Client: The target is wheat-tribe (Triticeae) Replication protein A 70 kDa DNA-binding subunit B/D first OB fold domain-containing protein, possibly just one domain of it.

Target sequence: MAPINLRRQRTFANFTKNPVEPRFIDFDGIEYSDTFRTCSICVRVDVKFPVNPSGDKLHFILMDKTGAKIEAIVAGKDLVNRFNITLHMGRKYIIHGVTMRPNFEELECRYIQHTYECSFNARTFVESLSLQFPTYPKHLMPFQEVQRCPRNTFVDIIGIVVHYDGHERIGGYPGAEIHREVTFMDMWYV

Starting minibinder: LPEGKTYITLNIIENPDDPVSKAEVTVRDPDGKDTTFKALIISITEEIRVGDPITVVFKKITEQ

Modelled complex:
């Protein structure tokens, strides 16, 4: 009754029966003390960036069940290859063994305002998740603030589309830039 | 279109080599005055249809 695949069985069983239980965290609840150990997150992949030209960087924007967002970083060719085939835009996951690190980058170098970033490592592993997630971001900006906010402000907005003219190439040749125009109105001040 | 609302227009330029798109964002206030600025589009609803909700995440920039 002892399968030859104890390593695979031990890995899964050890995770579920190991005295170190998963420590789940919501992104708005991250504190400096959370940077000293790994944690588990329940996420939807909201944005998956293309792998960089060197093949050693992969970025995500992840949303948790509260609608809060964080930037996630995968570094190193082996990890990038692994997670590039594992995580897909729009899909939901439980991700175990991630590290939270303070994000010291200037706002102009970031895609998300969150003061921490999520880092993957060799022990990070993923389960599929089918739980319901919020449709919309937690931290929406009112339209009247959008025009007045300073540069390097991160803007999350929602509206109702009133006009769309999509996927137009300028110049009419393959590989030309694609132009789209969309107009939307404020959904809450009707 | 109805008056008394704020409208946002995104003119998005997609380049296959860039991880994020650049856009010119125009905000039209209820009085019809326009404010235009540059932005990086971080995420946007994939299938855009008139009458549907749209979610946009962008970063306001001063770049050209």

Consultant: All structures and effects on binding here are a prediction model's informed guesses, not measurements.

Client: What does T6S+F58Y do to the binder?

Consultant: The pair is predicted to be harmless, with no gain, so the starting design remains the running best. S6 keeps the loop against target F143 and its backbone hydrogen bond to target D186. Y58, like the phenylalanine, lies against target V155 and I157. Neither the lost methyl nor the added hydroxyl seems to matter much.

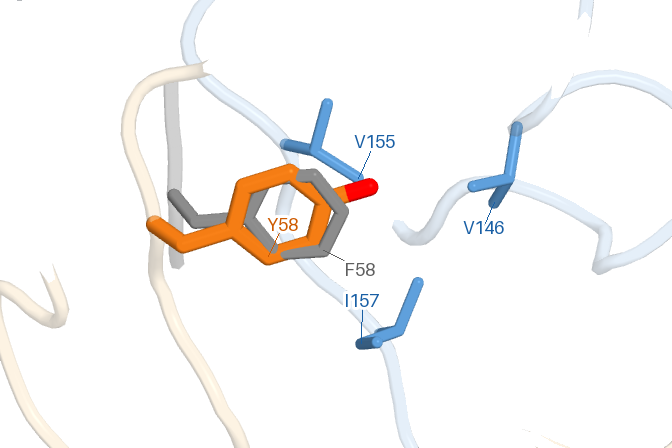
F58Y near target V146, V155 and I157, with the old side chain gray, the new one orange and target residues blue. Throughout, dashed lines are the polar contacts of just the one model drawn; the text follows the consensus of the predictions, so the two can differ.

Client: How about I48G+I54L?

Consultant: This is predicted to stabilize the complex and becomes the running best. Glycine gives up the loop's packing against target V161 and Y164. On the binder's fourth strand, L54 keeps the backbone bond to target G159 and still meets V161 and F184, though no longer V182. These thinner contacts don't explain the gain, and neither mutation can be credited alone.

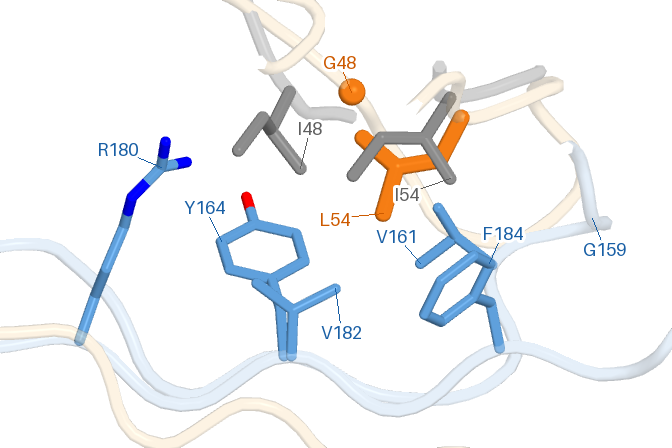
I54L and I48G among target G159, V161, Y164, R180, V182 and F184.

Client: With those carried forward, what about I12K+I44M?

Consultant: No real change is predicted, so neither is kept. On the first strand, K12 preserves the backbone bond to target R180 but loses the side-chain packing, perhaps because both are positively charged. Binder position 44 stays at the fringe, brushing target V182 instead of R180.

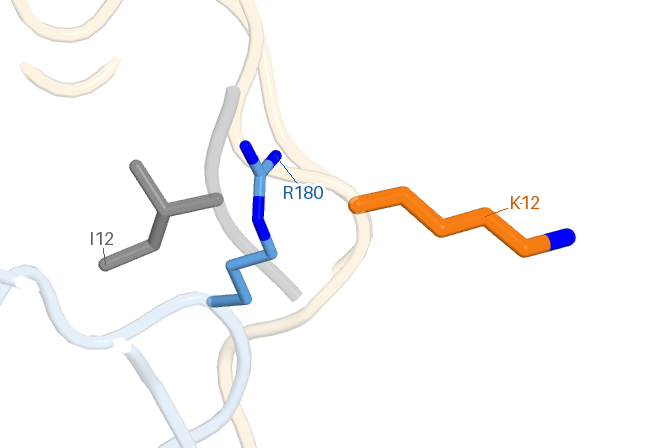
I12K beside target R180, with the old binder laid onto the new pose.

Client: And N11A+P16G?

Consultant: Trimming both is predicted to be harmless, and the running best stands. Binder N11 rests against target E181, which alanine only grazes, while loop position 16 hardly reaches the target either way. Both side chains appear dispensable.

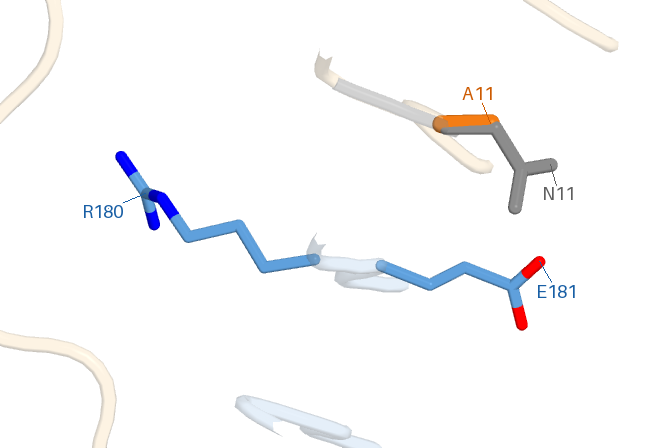
N11A beside target R180 and E181.

Client: What happens with I42L+F58V?

Consultant: They are predicted to destabilize the complex and are dropped. L42 retains target Y111 and adds F154, while the smaller V58 holds target V155 but loses I157. The binder loop carrying P19 and V20 also loses contact with target V47, F49 and Y111. Either loss might contribute, but the pair doesn't reveal which mutation is responsible.

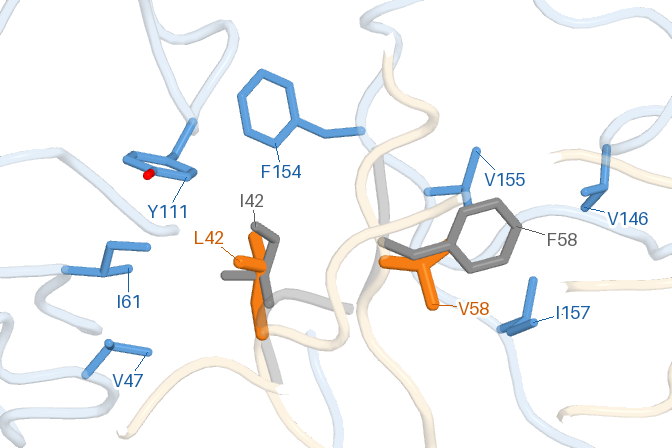
F58V and I42L among target V47, I61, Y111, V146, F154, V155 and I157.

Client: What do you expect from L1I+P16L?

Consultant: An essentially neutral result is predicted, leaving the running best in place. The binder's first residue loses its hold on target V162, while L16 reaches target I178, which proline only skims. Since glycine is also tolerated at 16, that extra hydrophobic contact probably counts for little.

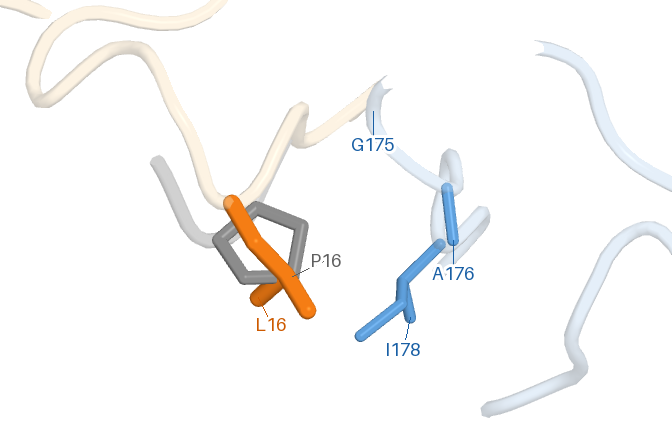
P16L near target G175, A176 and I178.

Client: Take L54Y+V56I.

Consultant: The larger side chains are predicted to be harmless but no improvement, so they aren't adopted. Y54 still lies against target V161 and F184, and I56 against target I157 and F184, with their backbone bonds intact. This hydrophobic surface seems to have room for extra bulk.

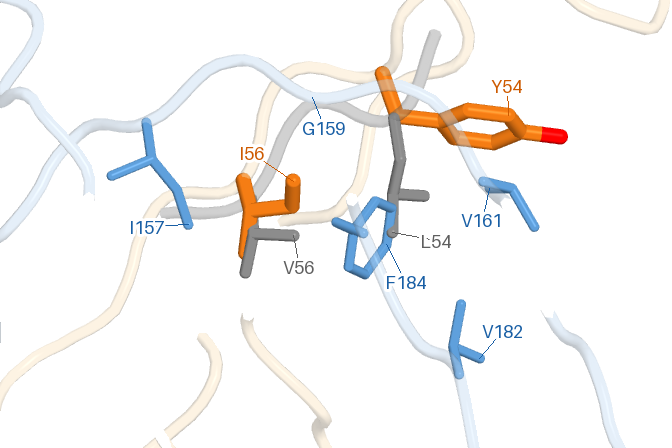
L54Y and V56I against target I157, G159, V161, V182 and F184.

Client: What about L10K+L54S?

Consultant: That combination is predicted to be severely harmful and is discarded. The binder no longer has a reliable placement, so its new contacts can't be described. In the running best, L10 and L54 both cover target F184, from separate strands. A charged lysine and a small polar serine plausibly leave that greasy patch without a suitable partner, though either change could dominate.

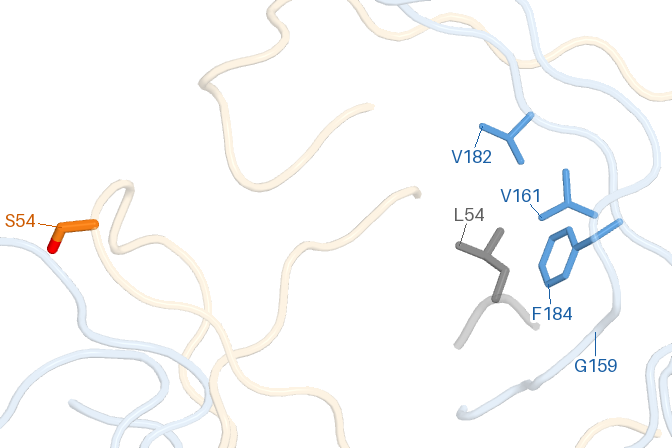
L54S near target G159, V161, V182 and F184, with the variant laid onto the earlier design's pose.

Client: How does F37Q+V56F fare?

Consultant: About level with the running best, in the prediction, so it is set aside. Q37 trades hydrophobic contact with target V146 for a hydrogen bond to the backbone of target C149. F56 keeps valine's partners, target I157 and F184. Valine, isoleucine and phenylalanine all fit here, suggesting that exact size isn't critical.

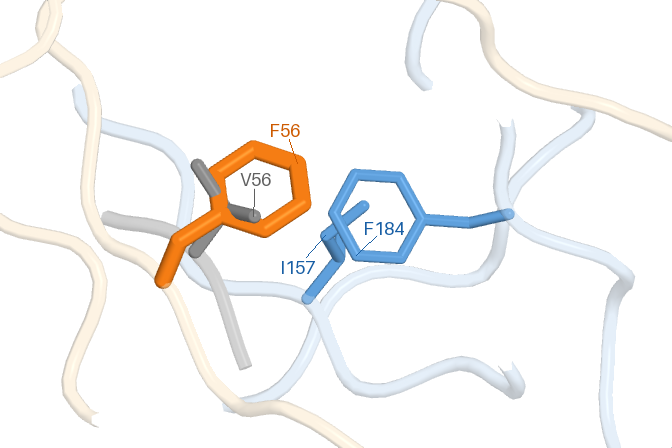
V56F against target I157 and F184.

Client: And G48K+V50G?

Consultant: These are predicted to be harmless, without displacing the running best. Neither new residue touches the target steadily. The contact of binder V50 with target V162 disappears, as do the backbone bonds from binder G51 and D52 to target V161. That loop apparently contributes little.

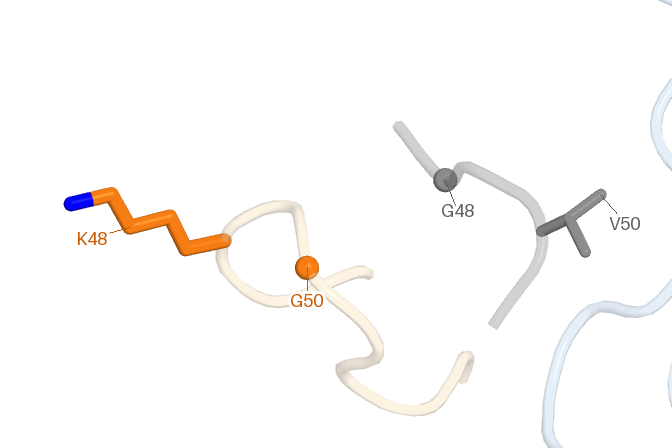
V50G and G48K, with the old binder laid onto the new pose and no target residue near enough to draw.

Client: What comes of V27L+F58K?

Consultant: The predicted stability hardly moves, and neither mutation is retained. L27 loosens the contact with target V146 and Q147. K58 loses the backbone bond to target V155 and the packing against V155 and I157, while binder E46 gains a salt bridge to target R180. That may compensate, but it also means the lost I157 contact is an uncertain explanation for the I42L+F58V result.

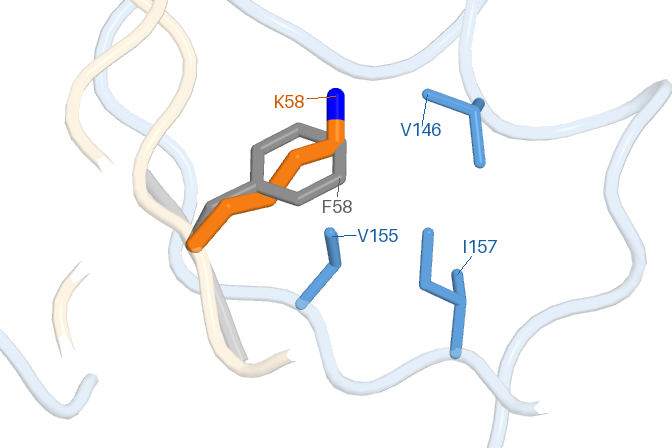
F58K near target V146, V155 and I157.

Client: How about I12M+V50I?

Consultant: Both are predicted to be harmless together, and the running best is unchanged. M12 keeps the backbone bond and packing with target R180, and I50 still meets target V162. With isoleucine, lysine and methionine all accepted, binder position 12 probably works mainly through its backbone.

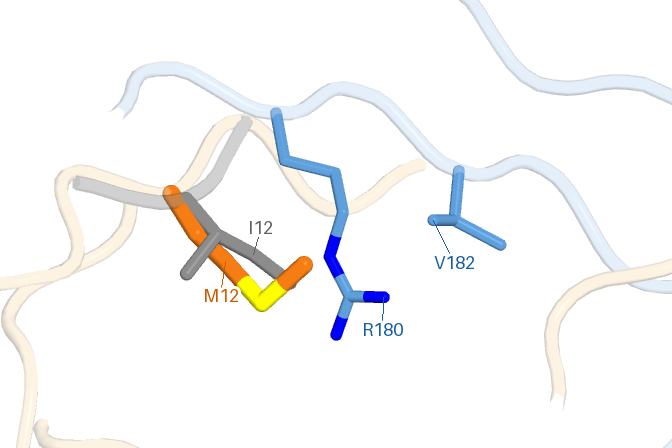
I12M beside target R180 and V182.

Client: What does Y7L+G51V do?

Consultant: It makes no appreciable predicted difference and isn't carried forward. Binder Y7 spans target V162, T183 and M185, whereas leucine keeps just M185. V51 loses the backbone bond to target V161 and only skirts I160. Binder E47 gains a hydrogen bond to target T135, possibly offsetting those losses.

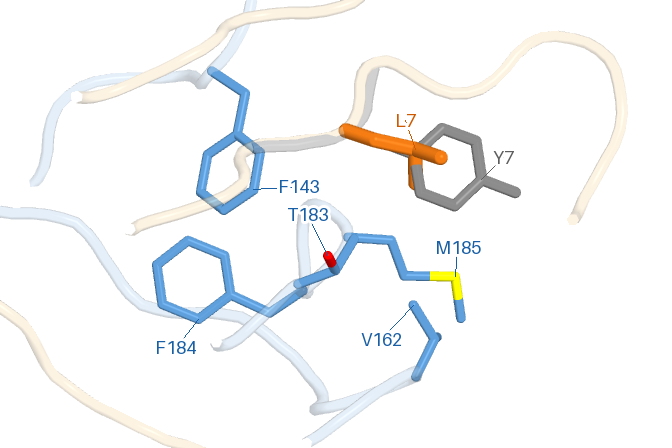
Y7L near target F143, V162, T183, F184 and M185.

Client: And T6W+R49K?

Consultant: The prediction is neutral, so the running best stays. W6 spreads beyond target F143 and Q144 to Q147 and Y189, but gives up threonine's hydrogen bond to Q144. K49 remains peripheral, near target V161. Serine, threonine and tryptophan at binder position 6 all keep the backbone bond to target D186, which may matter more than coverage.

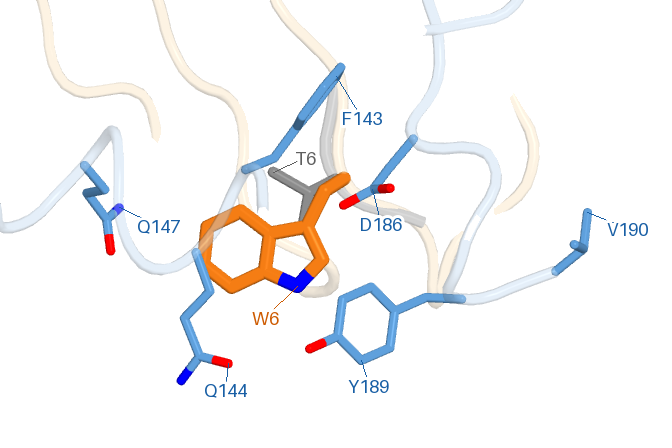
T6W among target F143, Q144, Q147, D186, Y189 and V190.

Client: What about K59L+K60R?

Consultant: This pair is predicted to stabilize the complex greatly and becomes the running best. The pose shifts, with the binder's fourth strand sliding along the target by one residue. L59 takes over F58's backbone bond and packing with target V155. R60 inherits K59's site, hydrogen bonding to the backbone of target E108 and R110 and lying against E108, N152 and F154.

Binder I61 now pairs with target N152 and T153, V57 with I157, and T55 with G159. Binder F58 moves against target K69, I112, F154, V155 and D156, and binder E47 forms a salt bridge with target R44. Leucine plausibly suits the hydrophobic V155 site, while arginine offers more donors to backbone carbonyls than lysine. The gain belongs to the pair and perhaps to the whole realignment.

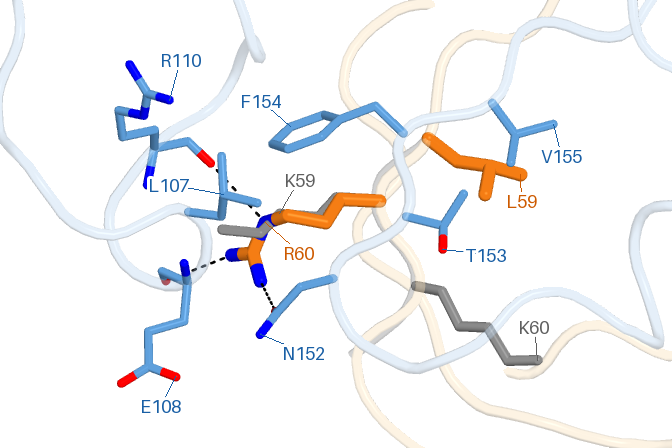
K60R and K59L near target L107, E108, R110, N152, T153, F154 and V155.

Client: Which design is best overall?

Consultant: The one carrying I48G+I54L+K59L+K60R. It is predicted to form a far more stable complex than the starting design, with a confidently modelled interface.

Final sequence: LPEGKTYITLNIIENPDDPVSKAEVTVRDPDGKDTTFKALIISITEEGRVGDPLTVVFLRITEQ

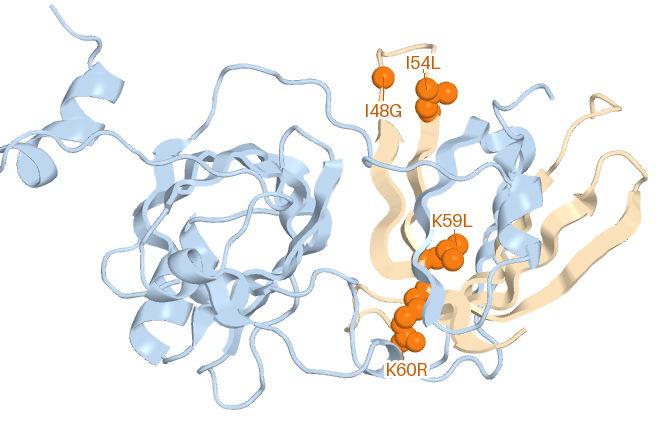
The whole final complex, with the target pale blue, the binder pale orange and side chains that differ from the start as orange spheres.

Client: So what does this target want from a binder?

Consultant: The predictions favor two binder strands pairing backbone to backbone with the target. Binder residues 6 to 14 follow target D186 back to I178, and residues 55 to 61 follow target G159 back to N152.

Along them, the favored design has hydrophobic side chains at binder positions 8, 10, 57 and 59, covering target F143, F184, I157 and V155, and an aromatic at 58 against target I112 and F154. At 60 it has a long, positively charged hydrogen-bond donor reaching the backbone of target E108 and R110. Binder E14 and E47 complement target R180 and R44, though neither is varied.

Binder positions 6, 11, 12, 16 and the loop from 48 to 51 look permissive, and extra bulk alone brings no predicted benefit. The predictions argue against making 10 and 54 polar together, and against I42L+F58V. Those tolerances and warnings predate the strand's slide, so around 54 to 58 the safer guide is the target surface: keep V155, I157 and F184 covered by hydrophobic side chains.